Editing a nanobody against a Nocardioides NYN domain protein

The target is an NYN domain-containing protein from an unclassified Nocardioides. The site is a patch where a loop and the helix after it lie beside a beta strand, and the binder is a 121-residue nanobody (VHH).

Target sequence: MRLGVLIHAETVAPESWSPLSTLLAYRGEVSVVHAHADWSAPEVACWLPVLRRHGIQLRHQFRARSSQDPALIALTMDAVELAANGRLDAVVLVGDVGSAMPLLHRLRENGLEVIVAGPPSTPLDIRGACSEFLDLRSLGDGRPGGEPGRHRA

Starting nanobody: QVQLQESGGGLVQAGGSLRLSCAASGRTGGILFMGWYRQAPGKERELVATILEDGGTRYADSVRGRFTIARDNAKNTVYLQMNSLNPEDTAVYYCNALRYGGDDEEVYPYWGQGTQVTVSS

Backbone model:
């Protein structure tokens, strides 16, 4: 299964990436990883050392006063474009995507599996619409040599 | 493509000061921000300070009030003035730049090769 991963990076602690990437390796081959944020914000700069090790491509949108979440909007457009090119079997949405139900419907209409790795506050309708939900809080630290079956929701 | 060259590292006594420099060359248009990271032996690389094109700055709590980041936009160079150094500041210091990739909203991180700072007690 070929996976495309899209990260709503302003809503995800970078420590979550290593354990998540370990779990995703059991689901398939991760062929693309995009991280969306206003990368001019120093709060996401802590991601940069993590990104060195994983080939993550950064996608940048300035936060504007009139837009509530331009990074999430750009993430949804990116996901739809990746799904349409026919090179993915599944999309993994990482972080707070609680307002993205139209994206989940569109990806499923295009025949993709949808995995959501999100906070425990993720709405039940999102959880019901995705193929799998992974609770980011319960992923452990992902240390090398860790046992894959120890990560429980 | 951006090349980053750090300088100014070395050995210093506790309580002393150093000034690091990082010169950016190549395709330097579109740099979103530059910053300094450090990596002590056995630890993960961590943020020290960042500076935006418009001069906005951010510091890690461990260096706030002791370190100052500054930028000379005409020379595409950032500086890290490190005062009141203590042995816990011993690390390899890496310059970082994040460059805007054009109309597709893509940005690319670039790293220098690092410069050693050693603070002796």
């Amino acid at each position: 299964m070929r996976l495309g991963v899209l990260i709503h990076a302003e809503t995800v602690a970078p420590e979550s990436w290593s354990p998540l990437s370990t779990l995703l390796a059991y689901r398939g081959e991760v062929s693309v990883v995009h991280a969306h944020a206003d990368w001019s914000a120093p709060e996401v700069a802590c991601w940069l050392p993590v990104l060195r090790r994983h080939g993550i491509q950064l996608r940048h949108q300035f936060r504007a006063r009139s837009s509530q979440d331009p990074a999430l909007i750009a993430l949804t457009m990116d996901a739809v474009e990746l799904a349409a090119n026919g090179r993915l079997d599944a999309v993994v949405l990482v972080g707070d995507v609680g307002s993205a139900m139209p994206l989940l419907h569109r990806l499923r209409e295009n025949g993709l599996e949808v995995i959501v790795a999100g906070p425990p506050s993720t709405p039940l309708d999102i959880r019901g619409a995705c193929s799998e939900f992974l609770d980011l809080r319960s992923l452990g630290d992902g240390r090398p040599g860790g046992e894959p079956g120890r990560h429980r929701a | 493509q951006v090349q980053l060259q750090e300088s100014g590292g070395g050995l210093v006594q506790a309580g002393g000061s150093l000034r690091l420099s990082c010169a950016a060359s190549g395709r330097t248009g579109g740099i979103l921000f530059m910053g300094w990271y450090r990596q002590a032996p056995g630890k993960e690389r961590e943020l020290v300070a960042t500076i935006l094109e418009d001069g906005g700055t951010r510091y890690a709590d461990s260096v706030r009030g002791r370190f100052t980041i500054a930028r000379d936009n005409a020379k595409n160079t950032v500086y890290l003035q490190m005062n009141s150094l203590n042995p816990e500041d011993t690390a390899v210091y890496y310059c970082n730049a994040l460059r805007y990739g054009g109309d597709d909203e893509e940005v690319y991180p670039y790293w220098g090769q690092g410069t050693q700072v050693t603070v002796s007690s």

Numbering runs sequentially along each chain and follows no antibody scheme. In the starting model, the binder's CDR1 lies against target W39, S40, L48, H60 and F62, its framework meets the helix around target A45 to R52, and CDR3 follows the strand at target L58 to H60. All structures and changes in binding here come from computation, and none is measured. Each candidate is built on, and compared with, the best design so far, called the incumbent. Edits always refer to the binder.

1. In the presence of R58G and E105D, predicted binding appears unaffected. Glycine in CDR2 gives up the arginine's contact with target P42. In CDR3, D105 keeps the backbone hydrogen bond to target H60, rests against that residue and adds a hydrogen bond to target Q61. The loss and gain may cancel, or both may be minor. The starting design remains the incumbent.

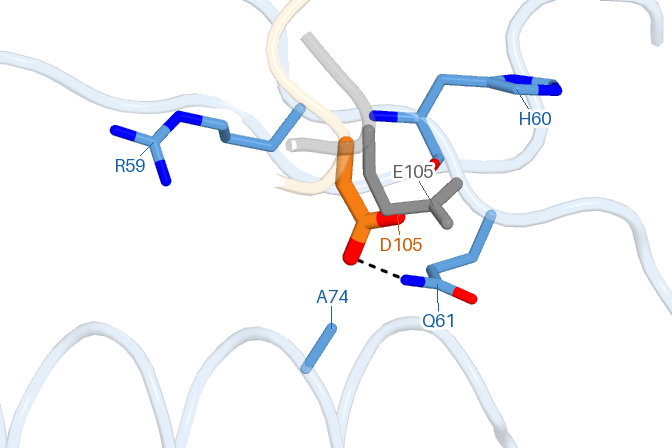
E105D near target R59, H60 and Q61, with the old side chain in gray, the new one in orange and target residues in blue. In every panel, a dashed line is a polar contact in that particular model; the discussion ignores those that don't recur across predictions.

2. If we introduce E105Q and V107P, we see looser predicted binding, and the complex cannot be modelled reliably. In the incumbent, V107 lies against target W39, L58 and H60 and makes a backbone hydrogen bond to target L58. Proline has no amide hydrogen to donate, so it plausibly disrupts this strand pairing, though E105Q may contribute. Neither edit is kept.

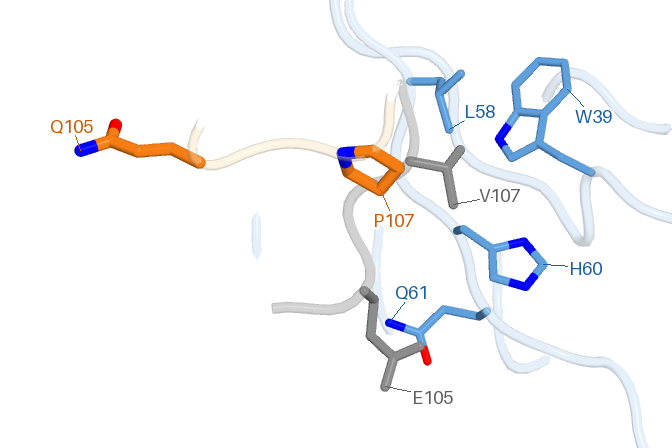
V107P and E105Q with target W39, L58, H60 and Q61.

3. The candidate with L32T, R58K and E105D is predicted to be a much worse binder than the incumbent, with no dependable placement on the target. Candidate 1 tolerates E105D and the removal of R58, so suspicion falls on L32T. A short, polar threonine would cover target H60 and F62 less well than leucine does. The incumbent stays.

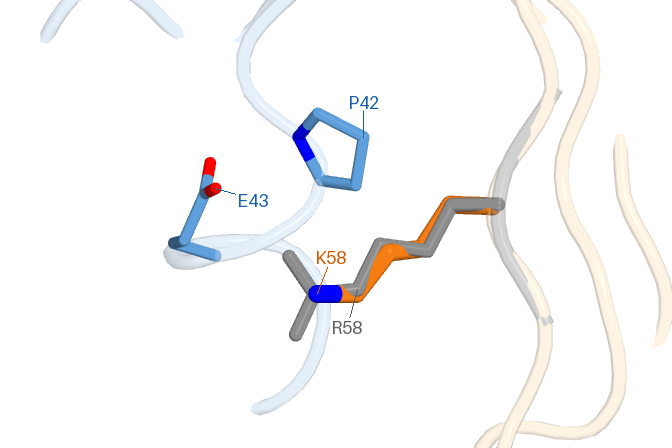
R58K near target P42 and E43, with the variant laid onto the earlier design's pose.

4. With L52F, R58Y and P109D set against the incumbent, the prediction is far better. Binder L52 only grazes target S40, whereas F52 spreads across target W39, S40, A41, P42 and A45. Position 58 moves from target P42 to A45 and C46, and position 109 trades contact with target L58 for a salt bridge to target R52. The nanobody shifts, and its Y37 now hydrogen-bonds to target R52 instead of the A45 backbone. Aromatic cover for a largely nonpolar surface and an acid beside an arginine both make sense, but their shares cannot be separated. This becomes the incumbent.

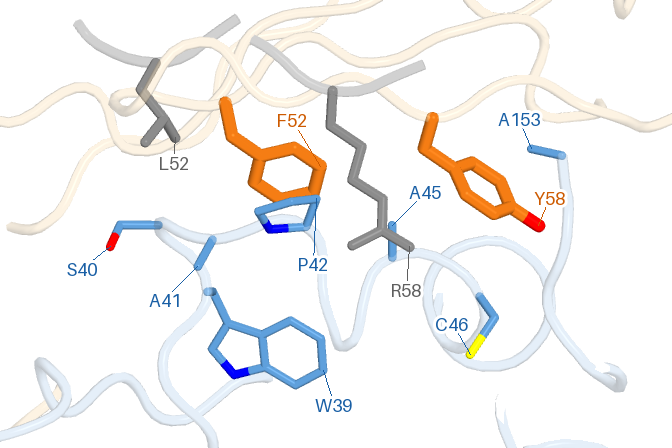
L52F and R58Y with target W39, S40, A41, P42, A45 and C46.

5. In the presence of L32T, F52R and Y58L, predicted binding appears greatly diminished, and no trustworthy complex emerges. Binder L32, which now reaches target W39 and S40 as well as H60 and F62, is shortened, and both CDR2 rings are removed. Arginine at binder position 52 would put a charge on the nonpolar patch around target A41, P42 and A45. Any of these could hurt, and all are dropped.

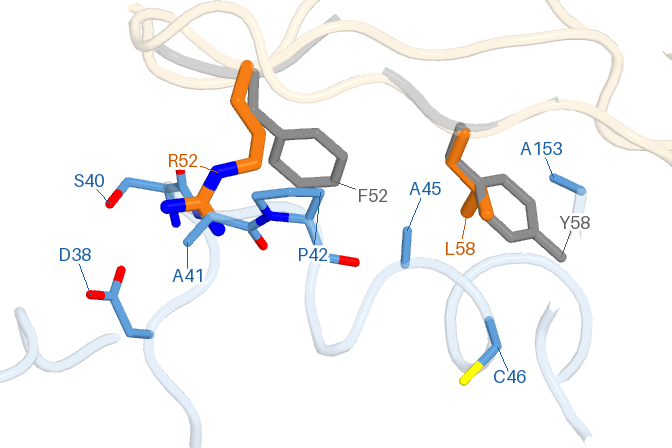
F52R and Y58L near target S40, A41, P42, A45 and C46, with the variant laid onto the earlier design's pose.

6. If we introduce F52I, D54E and D109T, we can expect much looser binding, and the modelled position becomes uncertain. Isoleucine is hydrophobic but lacks the broad face that F52 lays over target W39 to A45. Threonine cannot replace the salt bridge from D109 to target R52, while D54 has only glancing contacts to lose. Losing the ring is a plausible cause, though not an isolated one. The incumbent is unchanged.

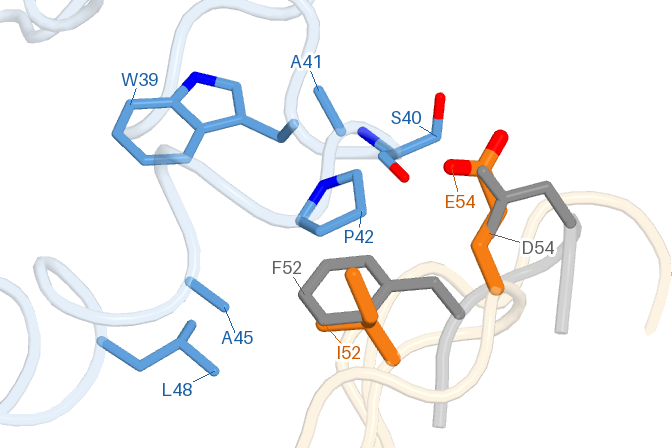
F52I and D54E with target W39, S40, A41, P42 and A45.

7. The candidate with D54R, G101V and E105G is predicted to bind the target better than the incumbent. Where D54 only skims the target loop, R54 forms a salt bridge with target D38, makes a backbone hydrogen bond to target S40 and settles against S40 and A41. G105 gives up the glutamate's salt bridge to target R59 and its other side-chain contacts, yet keeps the backbone bond to target H60. Position 101 has no lasting contact either way. The new grip on the loop is the likeliest source of the gain, and all three edits carry forward.

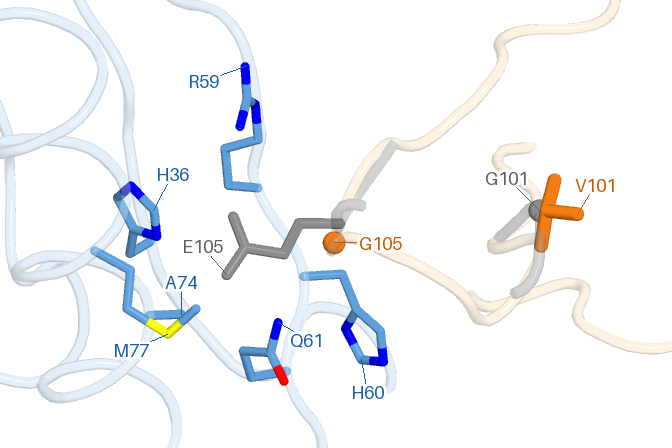
E105G and G101V with target R59, H60, Q61 and A74.

8. For Y100L and D103P against the incumbent, the computed result is better. L100 keeps the tyrosine's contact with target H60 but loses target F62, and position 103 stays clear of the target. Elsewhere, binder F33 gains contact with target W39 and binder E44 forms a salt bridge with target R53, while binder D104 comes near the like-charged target E81. The edited residues' own contacts do not explain the improvement, although proline might steady CDR3. This is the new incumbent.

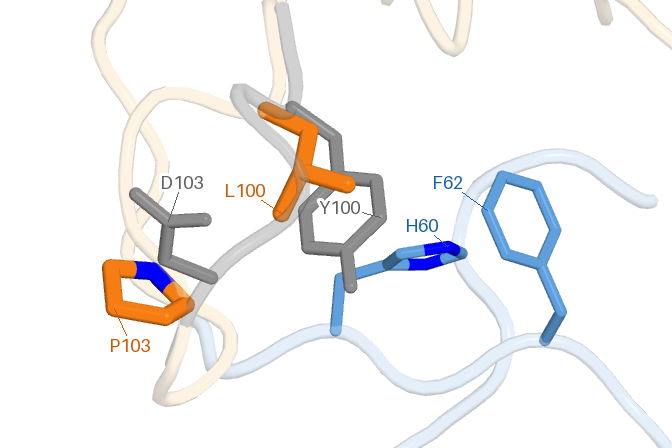
Y100L and D103P with target H60 and F62.

9. In the presence of L32E, G55H and L100A, modelled binding appears sharply diminished, without a reliable binding position. L32 and L100 both cover target H60, and L32 also meets target W39, S40 and F62. Putting a charge into this aromatic patch while trimming its cover is probably costly. Histidine also replaces a glycine that only brushes target P42, which could strain CDR2. None of this is retained.

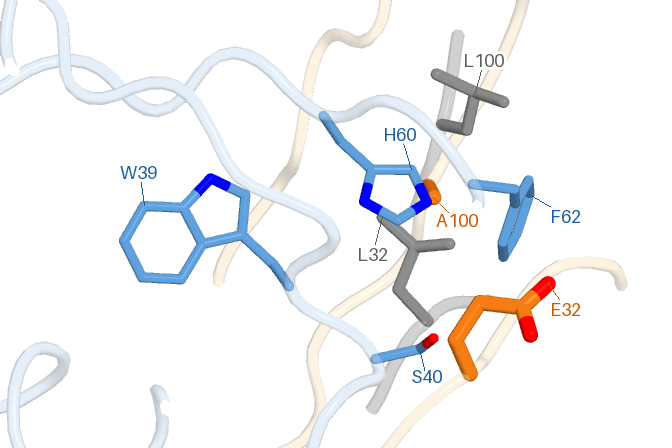
L32E and L100A with target W39, S40, H60 and F62.

10. If we introduce D104S, E106D and D109S, predicted binding holds about steady. S104 removes the like-charge approach to target E81, and D106 turns a faint contact with target R59 into a salt bridge. Against that, S109 loses the salt bridge to target R52, binder Y37 and N96 lose their hydrogen bonds to it, and binder E44 parts from target R53. This looks like an even trade, and it shows that D109 is dispensable in this combination. The incumbent stays.

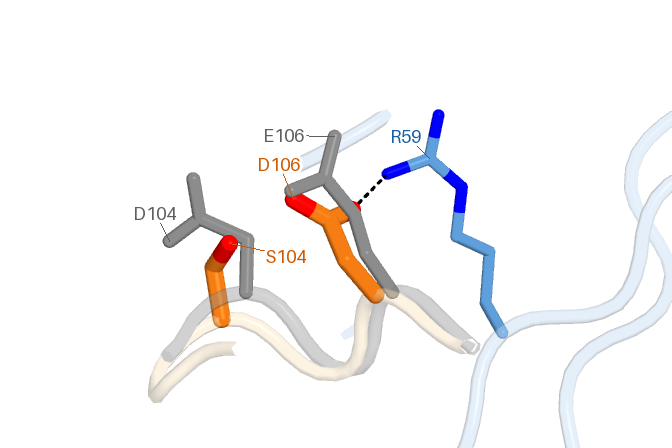
D104S and E106D with target R59.

11. The candidate with R54Y and G55M is predicted to be a far worse binder than the incumbent. Y54 still touches target S40, but the backbone hydrogen bond to it is gone, along with the salt bridge to target D38 and the contact with target A41. M55 finds no stable partner. Either the ring or the loss of a flexible glycine may stop CDR2 from seating against the target loop. Both edits are discarded.

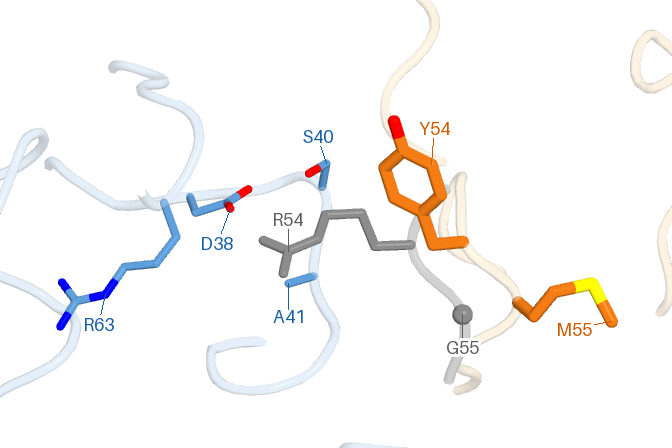
R54Y and G55M with target D38, S40, A41 and R63.

12. With T50R and D104N, the prediction against the incumbent is far worse, and the nanobody has no convincing placement. T50 sits against target L48, where a long, charged arginine probably fits poorly and might also be repelled by target R52. D104N removes a charge near target E81, as D104S does without evident harm in candidate 10, so T50R is the stronger suspect. The incumbent holds.

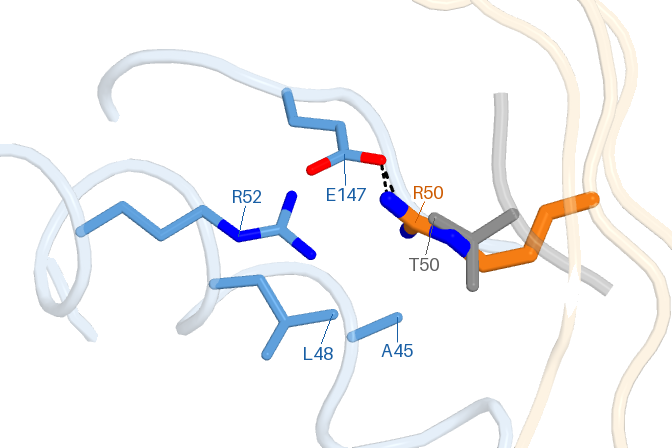
T50R with target A45, L48 and R52.

13. In the presence of F33L, R54L and G55W, predicted binding appears strongly diminished. L33 keeps target L48 but no longer reaches target W39, which binder F52 also loses. L54 gives up the salt bridge to target D38 and the backbone bond to target S40, and W55 adds no lasting contact. As in candidate 11, bulky uncharged residues at 54 and 55 coincide with a weaker hold on the loop. The edits are not kept.

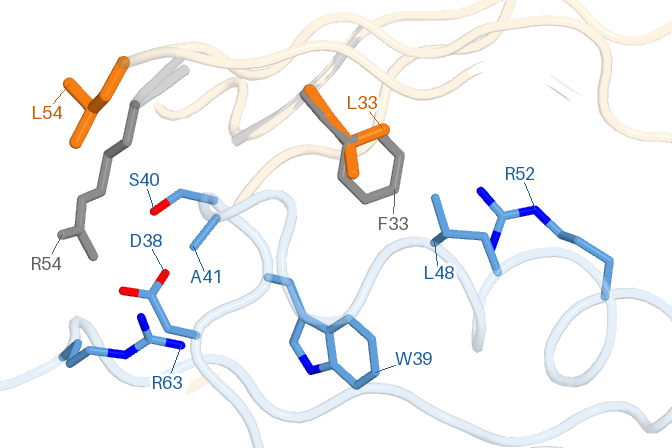
R54L and F33L with target D38, W39, S40, A41 and L48.

14. If we introduce F52T, G55P and G105L, the expectation is much looser binding, with no well-defined complex. Threonine is too small to match the reach of F52 across the target loop and helix. Proline restricts the CDR2 backbone, and leucine adds bulk where G105 bonds to the target H60 backbone. The result fits a need for a ring at 52, but the glycine replacements could matter too. The incumbent remains.

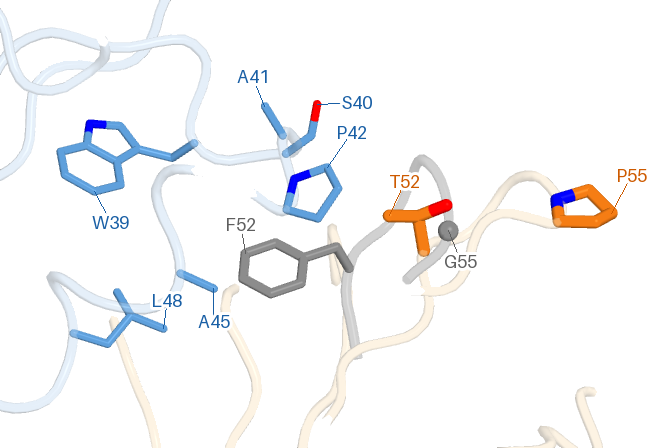
F52T and G55P with target W39, S40, A41, P42 and A45.

15. The candidate with F33N and R54K is predicted to be a worse binder than the incumbent. K54 reproduces the arginine's contacts, including the salt bridge to target D38. N33 exchanges nonpolar contact with target W39 and L48 for a hydrogen bond to the W39 backbone, while binder L32 loses target F62 and binder F52 loses target W39. That points to the missing ring at 33, for which a hydrogen bond seems a poor substitute. Neither edit carries forward.

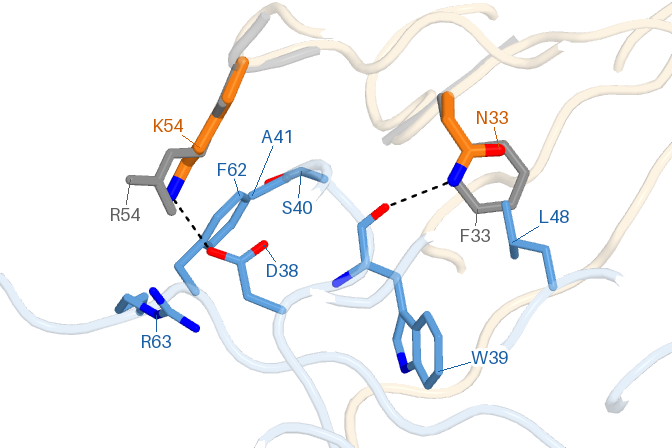
R54K and F33N with target D38, W39, S40, A41 and L48.

16. For L32H, F33Y and N96W, the computed outcome is far worse than the incumbent. Y33 keeps target W39 and L48 and adds a hydrogen bond to the W39 backbone, but H32 retains only target S40. W96 swaps a hydrogen bond to target R52 for contact with target L48. The nanobody shifts, pulling its F52 off target W39 and S40 and breaking the bond from its Y37 to target R52. Lost cover at 32 and crowding at 96 are both plausible causes. The incumbent stays.

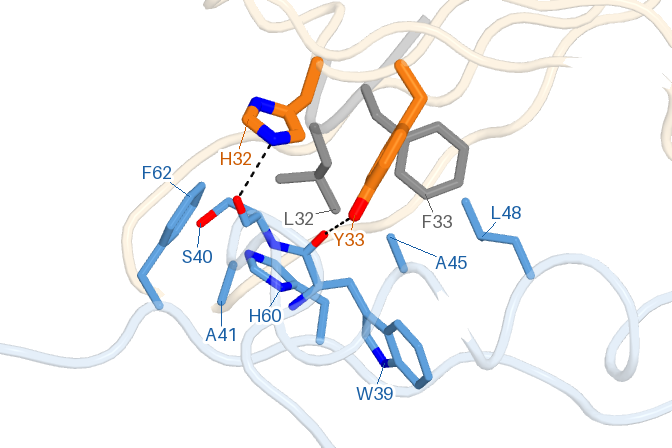
F33Y and L32H with target W39, S40, L48, H60 and F62.

17. In the presence of R54S, Y58W and L98M, predicted binding appears essentially unaffected. S54 loses the salt bridge to target D38 but keeps the backbone bond to target S40 and adds a further hydrogen bond to that backbone. W58 covers target A45 and P49 as the tyrosine does, and M98 rests on target L58, which leucine only grazes. Holding the S40 backbone may therefore matter more than the charge at 54, although the other edits could be compensating. The incumbent is retained.

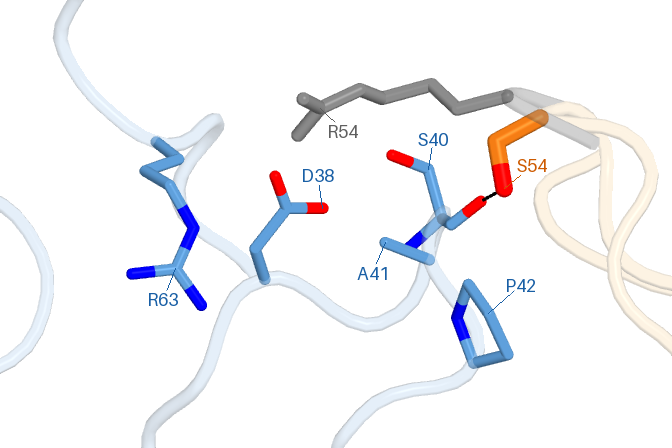
R54S with target D38, S40, A41 and P42.

The best design overall is candidate 8, which carries L52F, D54R, R58Y, Y100L, G101V, D103P, E105G and P109D. It is predicted to bind far better than the start, and its interface is modelled with confidence.

Final nanobody: QVQLQESGGGLVQAGGSLRLSCAASGRTGGILFMGWYRQAPGKERELVATIFERGGTYYADSVRGRFTIARDNAKNTVYLQMNSLNPEDTAVYYCNALRLVGPDGEVYDYWGQGTQVTVSS

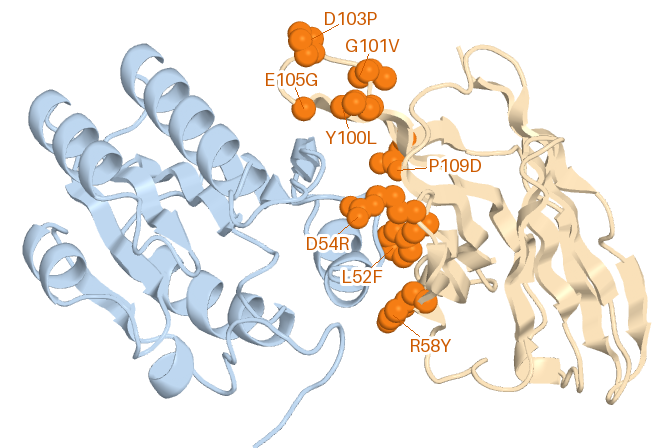
The whole final complex, with the target in pale blue, the binder in pale orange and side chains that differ from the start as orange spheres.

So what does this target want? The predictions favor nonpolar cover from target W39 through P49 and across H60 and F62. On the binder, that means leucine at 32, phenylalanine at 33 and 52, tyrosine or tryptophan at 58, a compact threonine at 50 and leucine at 100. Around this core, they favor backbone hydrogen bonds from 105 to target H60 and from 54 to target S40, with valine at 107 against target L58. Arginine at 54 also pairs with target D38, though serine can serve. Binder Y37, N96 and D109 suit target R52, but those contacts appear tradable.

The predictions disfavor polar residues at 32, losing the ring at 33 or 52, arginine at 50, proline at 107, and bulky uncharged residues at 54 or any tested replacement of G55. Because every candidate combines edits, each preference for a single position remains an inference.